Researcher: What surface does this nanobody cover on its target, a DUF4398 domain-containing protein from Cupriavidus?

The target sequence is: MAATLPPGPAPAPEPPPLATMAPPVPAPAPPAKPAKPVVQVDPMEAKIDELLRKAKGHVAKGQYDKAIATGESVLAIDAGNRAAKTLISNAKSRQMEALRSNTSLE

The starting nanobody is: QVQLVESGGGSVQAGGSLRLSCAASGTTSTLDVMGWFRQAPGKEREGVAALDLSSGSTYYADSVKGRFTVSLDNAKNTVYLQMNSLKPEDTALYYCAAAILPPRDFGSEKEYAYWGQGTQVTVSA

Predicted complex (target, then binder):
């Protein structure tokens, strides 16, 4: 049963854990982006953040179909987005629970 | 995206204390909860503590209540786990995790979208 880690998938980041002892020592920002304290907001990151906030709102209102669709829009922009994947999975799970409690048309 | 970096692990004798830190960076405004999990050799990973970033509410596993305290430094987007009265049973790899939805169960790993690489805590008898 070793393969059934219920951990958030894959574990922590793909446990190549050792390789990553590399957390970067210290310098996470510099190589990929300017390391200045002032955050440079990538317009794409801003769009993803907006969509995630909308999807979270849909979940809070029980609008699971809308949450899932909104999360998939994030994946269309960034296919590896972990927050969107987790949100979609959780929304589907919550949707199934709601259907079992008895449906309203949603 | 969010990156989580843990620090503060190490070795200590039973009865001692350690403080772990988890610094979050990136698009952290979407996070609702940050928490700590641990995995001892040969065991499943388990939830240890969590903090709701907006309300400040804290949650603890029964095995650590009264000994561990989770807290937040808003200015640094850093969550701490103060571990007191450590026991050999607390020996584990400790992970920071973050959720973008309020977890239905703070110890359920599938509720957390982001994970750090882990920091080792070793408590000798």
């Amino acid at each position: 049963m070793a393969a059934t880690l219920p951990p958030g998938p894959a574990p922590a980041p793909e446990p190549p854990p050792l390789a990553t002892m590399a957390p970067p020592v210290p310098a996470p920002a510099p190589p990929a982006k300017p390391a200045k304290p002032v955050v440079q907001v990538d317009p794409m990151e801003a769009k993803i953040d907006e969509l995630l906030r909308k999807a979270k709102g849909h979940v809070a209102k029980g609008q699971y179909d809308k949450a899932i669709a909104t999360g998939e829009s994030v994946l269309a922009i960034d296919a590896g987005n972990r927050a969107a994947k987790t949100l979609i999975s959780n929304a589907k799970s919550r949707q199934m629970e709601a259907l079992r409690s008895n449906t309203s048309l949603e | 995206q969010v990156q989580l970096v843990e620090s503060g692990g190490g070795s200590v004798q039973a009865g001692g204390s350690l403080r772990l830190s988890c610094a979050a960076s990136g698009t952290t405004s979407t996070l609702d909860v940050m928490g700590w999990f641990r995995q001892a050799p040969g065991k499943e990973r388990e939830g240890v503590a969590a903090l709701d970033l907006s309300s400040g509410s804290t949650y603890y596993a029964d095995s650590v209540k009264g000994r561990f305290t989770v807290s937040l430094d808003n200015a640094k987007n850093t969550v701490y786990l103060q571990m007191n009265s450590l026991k050999p049973e607390d020996t584990a790899l400790y992970y920071c995790a973050a959720a973008i939805l309020p977890p239905r169960d703070f110890g359920s790993e599938k509720e957390y979208a982001y994970w750090g690489q882990g920091t080792q805590v070793t408590v000798s008898a």

Modeller: It covers a helical surface that mixes hydrophobic, polar and charged side chains, mainly using its CDR1 and CDR3 loops. All structures and effects on binding are computed, not measured. Numbering runs sequentially along each chain, and each mutant is compared with the template, the best design so far.

Researcher: In the binder's CDR3, Arg104 hydrogen-bonds to target Ser93 and lies against target Arg94, a like charge. What does Arg104 to Ile do?

Modeller: Predicted affinity falls. No reliable binding arrangement emerges, so contacts cannot explain why.

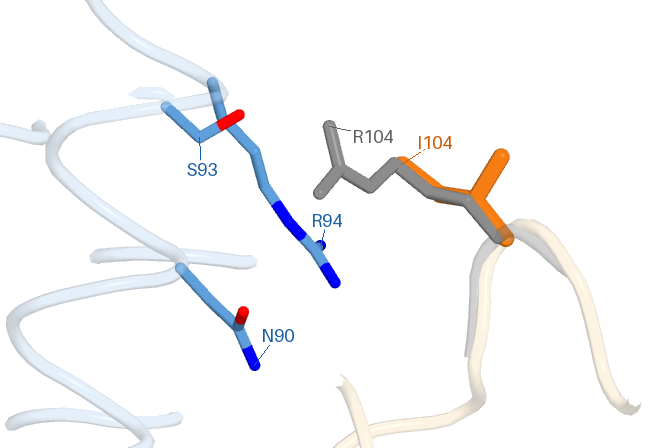
Arg104 to Ile is overlaid on the template's pose, with the old side chain gray, the new one orange and target Asn90, Ser93 and Arg94 blue. Throughout, dashed lines are the polar contacts of just the one model drawn; a bond that most other predictions lack is treated as absent in the text.

Researcher: Binder Tyr112, also in CDR3, only grazes target Thr86. What about Tyr112 to Thr?

Modeller: The modelled interface deteriorates sharply, and the binder's placement becomes uncertain. The large side chain may help support the loop.

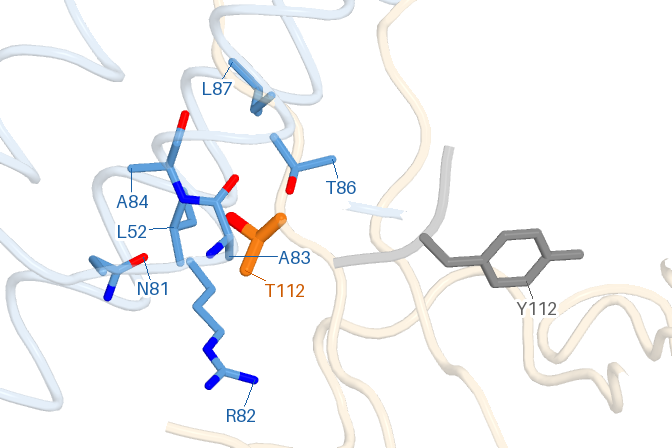
Tyr112 to Thr is overlaid on the template's pose near target Arg82, Ala83 and Thr86.

Researcher: And Thr30 to Leu with Gly107 to Arg? In CDR1, Thr30 makes a backbone hydrogen bond to target Lys56, while Gly107 in CDR3 has no lasting contact.

Modeller: Predicted affinity rises greatly, and this mutant becomes the template. In a different pose, Leu30 keeps the backbone bond and packs against target Leu52 and Arg53, while Arg107 finds no steady partner. Leucine plausibly suits Leu52 and the hydrocarbon stretch of Arg53, but this pairing cannot assign the credit.

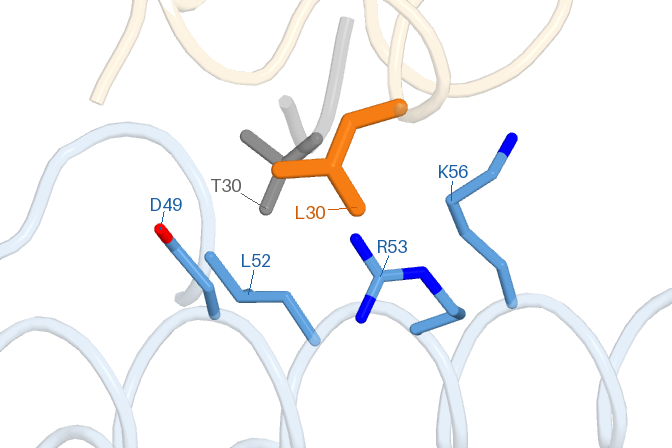
Thr30 to Leu is shown with target Asp49, Leu52, Arg53 and Lys56.

Researcher: Binder Tyr112 now brushes target Arg82 and Thr86. How does Tyr112 to Leu fare?

Modeller: Predicted affinity is about level, so tyrosine stays. Leu112 makes a backbone hydrogen bond to Arg82. Leucine may supply hydrophobic bulk that threonine lacked in the earlier template.

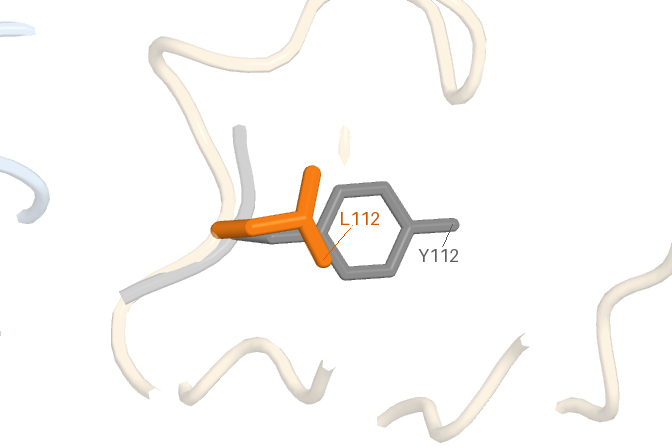
Tyr112 to Leu is shown with the old binder overlaid on the new pose.

Researcher: What of Leu30 to Tyr with Asp32 to Asn? Leu30 rests on target Leu52 and Arg53, and its CDR1 neighbour Asp32 forms a salt bridge with target Lys56.

Modeller: There is a large fall in predicted affinity. The pose shifts, with Tyr30 against target Asp49, Leu52 and Ala83, Asn32 hardly reaching Lys56, and CDR3 contacts rearranged. Losing either the salt bridge or the Arg53 packing could contribute.

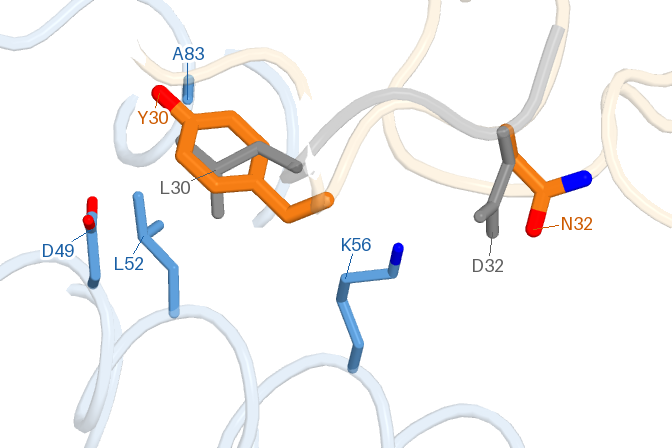
Leu30 to Tyr and Asp32 to Asn appear with target Asp49, Leu52, Lys56 and Ala83.

Researcher: From the same leucine contacts, what does Leu30 to Met do alone?

Modeller: The modelled interface deteriorates. Met30 keeps the backbone bond and touches target Asp49 and Leu52 in a shifted pose, but leaves Arg53. Shape seems to matter as well as hydrophobicity.

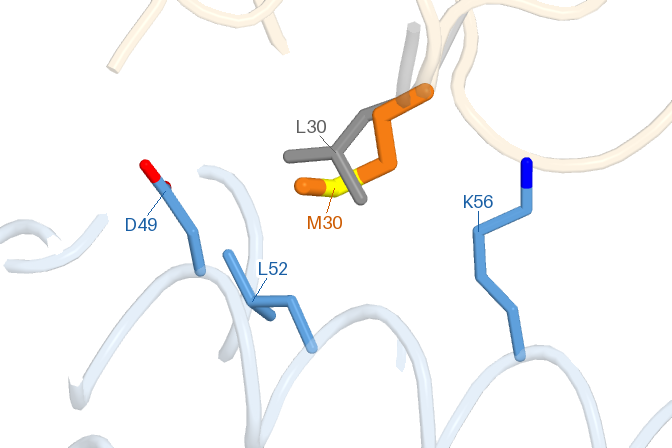
Leu30 to Met is shown with target Asp49, Leu52 and Lys56.

Researcher: In CDR3, Glu111 hydrogen-bonds to target Asn90. What about Glu111 to Asp?

Modeller: The modelled interface improves, and Asp111 joins the template. It bonds to the same Asn90 as the pose shifts. The shorter side chain may seat the loop better, though the contacts offer no clear explanation.

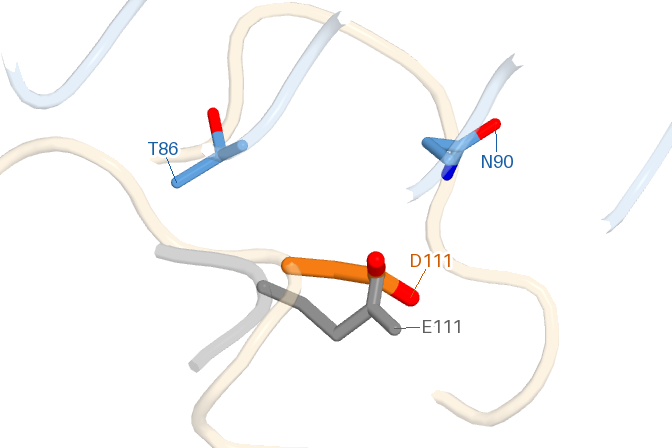
Glu111 to Asp appears beside target Thr86 and Asn90.

Researcher: Further along CDR3, Ala113 sits against target Ala83. What happens with Ala113 to Ile?

Modeller: Predicted affinity falls steeply. Ile113 touches target Ala83 and Thr86, but the binder moves: its Ile100 loses target Ala83 and Leu87, and its Tyr114 loses Ala83. The added bulk probably displaces these neighbours.

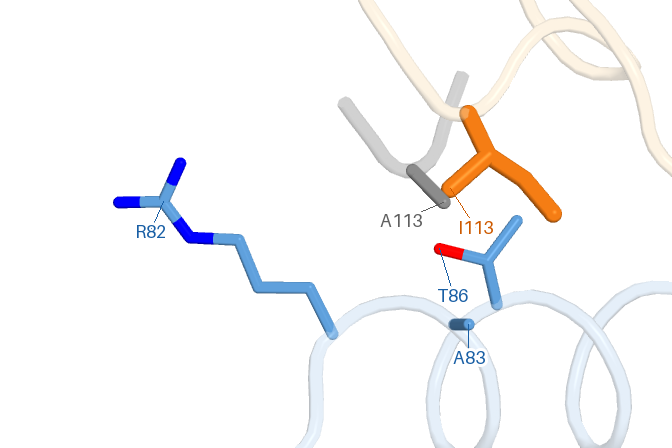
Ala113 to Ile is shown with target Arg82, Ala83 and Thr86.

Researcher: And Ala113 to Val with Tyr114 to His, where both old residues touch target Ala83?

Modeller: With this pair, the modelled interface deteriorates. Val113 reaches target Ala83 and Thr86, while His114 has no stable contact. Binder Arg104 gains contacts with target Ser89 and Asn90 in the shifted pose, but extra bulk at 113, the lost tyrosine packing, or both may outweigh them.

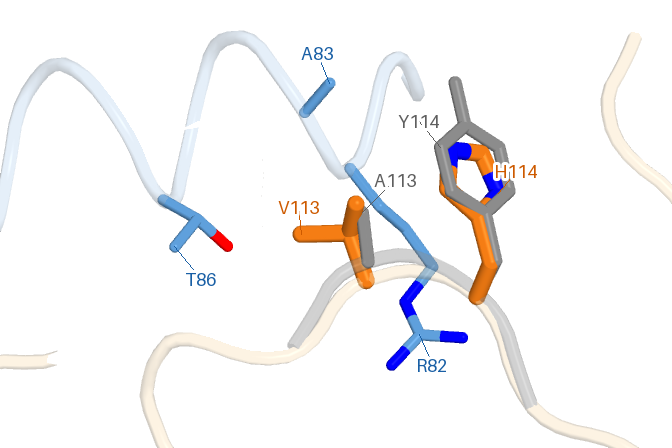
Ala113 to Val and Tyr114 to His appear with target Arg82, Ala83 and Thr86.

Researcher: Ile100 in CDR3 covers target Ala83 and Leu87 and makes a backbone hydrogen bond to Lys56. How does Ile100 to Thr compare?

Modeller: Predicted affinity falls. Thr100 retains only the backbone bond, and the pose shifts. A smaller, polar side chain is probably a poor match for that hydrophobic patch.

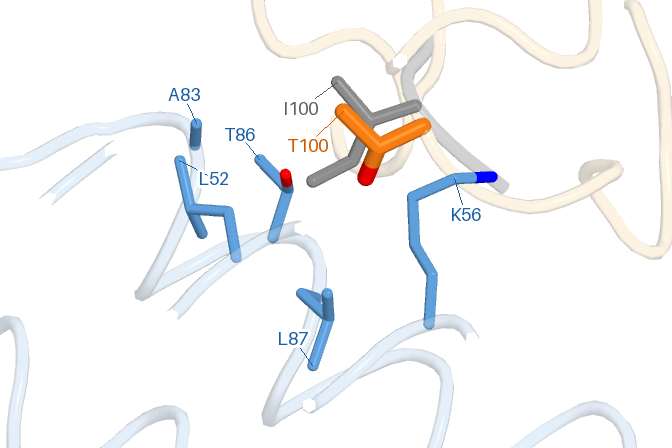
Ile100 to Thr is shown near target Lys56, Ala83 and Leu87.

Researcher: Binder Arg104 now hydrogen-bonds to target Ser93 and forms a salt bridge with target Glu97. What does Arg104 to Ile do here?

Modeller: Predicted affinity rises, and the mutation is carried forward. Ile104 lies against target Ser93 and Arg94. As the pose adjusts, binder Asp111 gains packing against target Asn90, and binder Ala113 a backbone hydrogen bond to target Arg82. Isoleucine can meet Arg94 without charge repulsion, but it was unfavourable in the starting design, so its benefit apparently depends on the intervening mutations and pose.

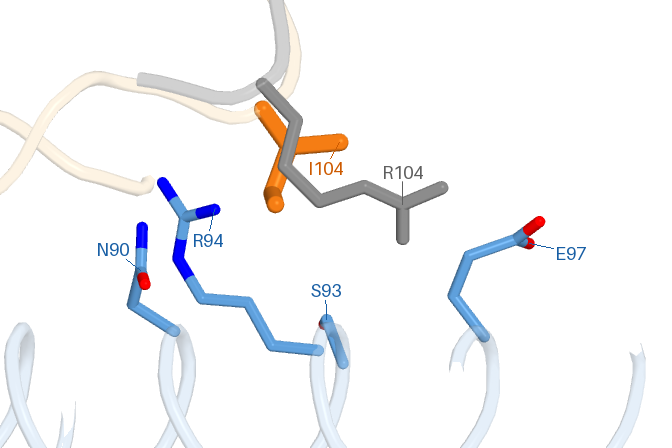
Arg104 to Ile appears with target Asn90, Ser93, Arg94 and Glu97.

Researcher: Binder Leu30 still rests on target Leu52 and Arg53. What about Leu30 to Tyr by itself?

Modeller: The modelled interface deteriorates severely, even with binder Asp32 intact. In a shifted pose, Tyr30 leans on target Asp49 and hydrogen-bonds to its backbone, abandoning Leu52 and Arg53. Binder Ser29 also loses its bond to Arg53. The ring may be too large for leucine's place.

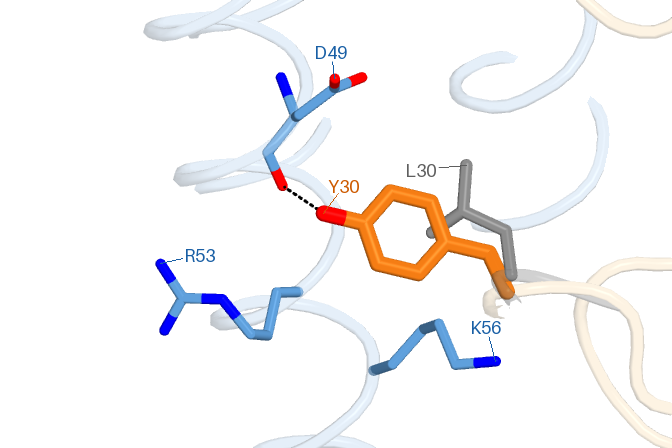
Leu30 to Tyr is shown with target Asp49, Arg53 and Lys56.

Researcher: And Leu30 to Ser, putting a small side chain on that patch?

Modeller: Predicted affinity falls. Ser30 keeps just the backbone bond to target Lys56, and binder Ser29, Ala113 and Tyr114 lose contacts too. Serine is probably too short and polar to replace leucine's packing.

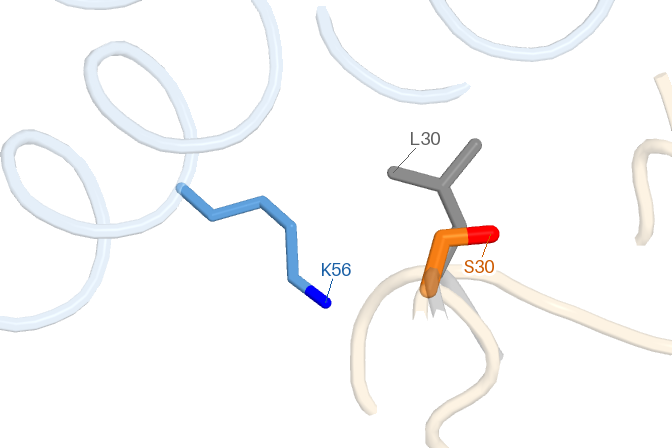
Leu30 to Ser appears beside target Lys56.

Researcher: What about Leu30 to Lys with Ile104 to Asn? The leucine touches target Leu52 and Arg53, the isoleucine target Ser93 and Arg94.

Modeller: Together they bring a steep fall in predicted affinity. Lys30 forms a salt bridge with target Asp49, but the pose shifts, Asn104 only skims Ser93, and binder Ser29, Asp111 and Ala113 lose contacts. The charge pair apparently cannot repay the lost packing, though each mutation's share is unknown.

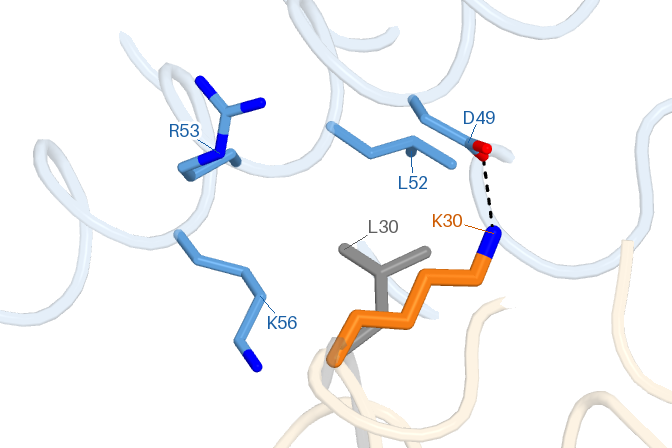
Leu30 to Lys is shown with target Asp49, Leu52, Arg53 and Lys56.

Researcher: Ser29 in CDR1 hydrogen-bonds to target Arg53. What follows from Ser29 to Ala?

Modeller: Predicted affinity hardly changes, and the template keeps serine. Ala29 has no persistent contact, suggesting that this hydrogen bond contributes little.

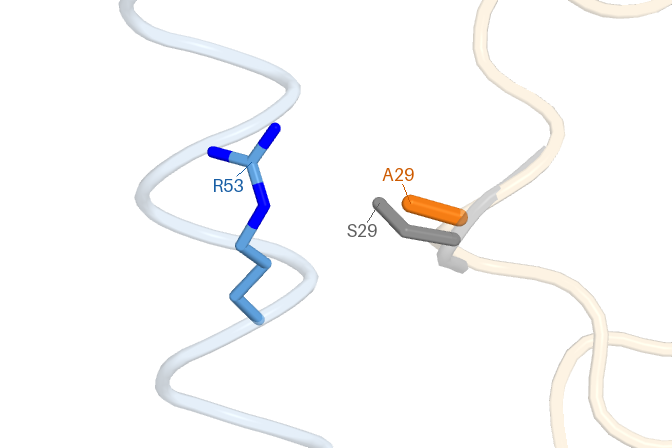
Ser29 to Ala appears beside target Arg53.

Researcher: Binder Tyr112 lightly touches target Thr86. How does Tyr112 to Trp fare?

Modeller: The modelled interface is about as good, so the template stands. Trp112 likewise grazes Thr86, while a shift trades binder Ala113's bond to target Arg82 for contacts elsewhere with target Asp49. This fits a role for bulk at 112 in supporting the loop.

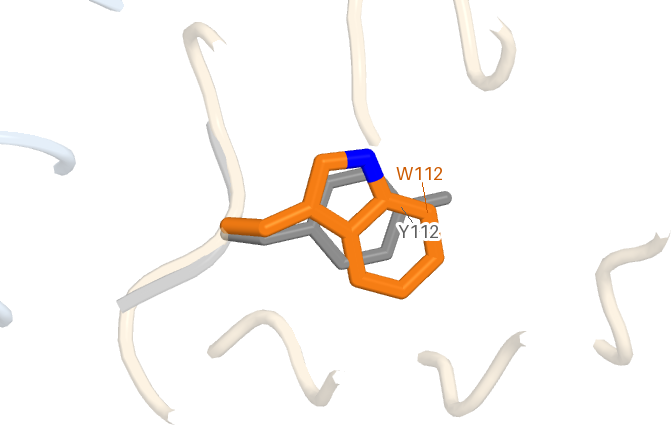
Tyr112 to Trp is shown with the old binder overlaid on the new pose.

Researcher: Binder Ala113 now nestles against target Arg82, Ala83 and Thr86, with its backbone bond to Arg82. What does Ala113 to Ile do in this template?

Modeller: Predicted affinity again falls sharply. The pose moves, Ile113 keeps Ala83 and Thr86 but loses Arg82, and binder Tyr114 leaves Ala83. There seems to be little room for a branched side chain.

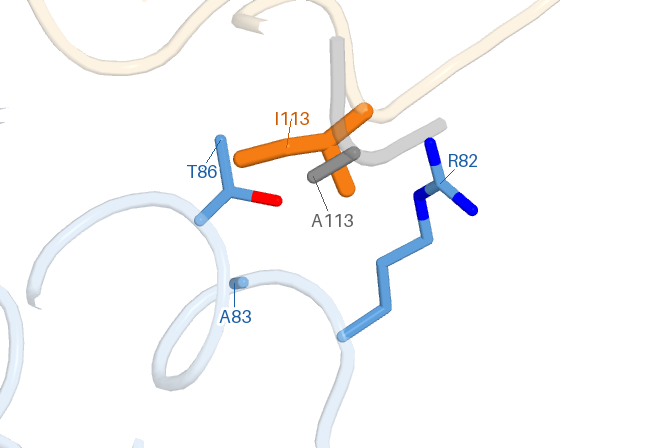
Ala113 to Ile appears with target Arg82, Ala83 and Thr86.

Researcher: Which design is best overall?

Modeller: The one carrying Thr30 to Leu, Arg104 to Ile, Gly107 to Arg and Glu111 to Asp. Its predicted affinity is far above the starting design's, and its interface is modelled with confidence.

Its sequence is: QVQLVESGGGSVQAGGSLRLSCAASGTTSLLDVMGWFRQAPGKEREGVAALDLSSGSTYYADSVKGRFTVSLDNAKNTVYLQMNSLKPEDTALYYCAAAILPPIDFRSEKDYAYWGQGTQVTVSA

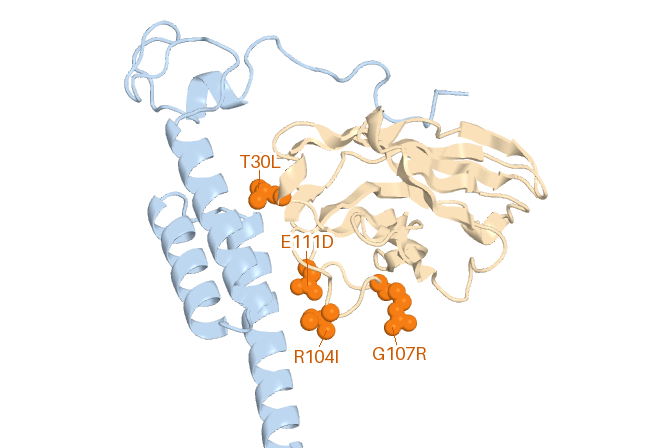
The final complex shows the target in pale blue and the binder in pale orange, with side chains that differ from the start as orange spheres.

Researcher: What does this target want from a binder?

Modeller: The predictions favour well-fitted aliphatic side chains: binder Leu30 on target Leu52 and Arg53, binder Ile100 on target Ala83 and Leu87, and, with the other retained mutations present, binder Ile104 on target Ser93 and Arg94. They also prefer aspartate to glutamate at binder 111, facing target Asn90, along with a bulky residue at 112 and a small alanine at 113.

Target Lys56 takes backbone hydrogen bonds from binder Leu30 and Ile100. The model also includes binder Asp32's salt bridge to that lysine, Leu101's packing near target Val59 and Leu87, Pro102's backbone bonds to target Asn90 and Arg94, and Tyr114's contact with target Ala83, though no mutant isolates their worth.

The predictions argue against tyrosine, methionine or serine at binder 30, threonine at 100 or 112, and extra bulk at 113. More generally, they disfavour gaining a contact at the cost of packing that already fits.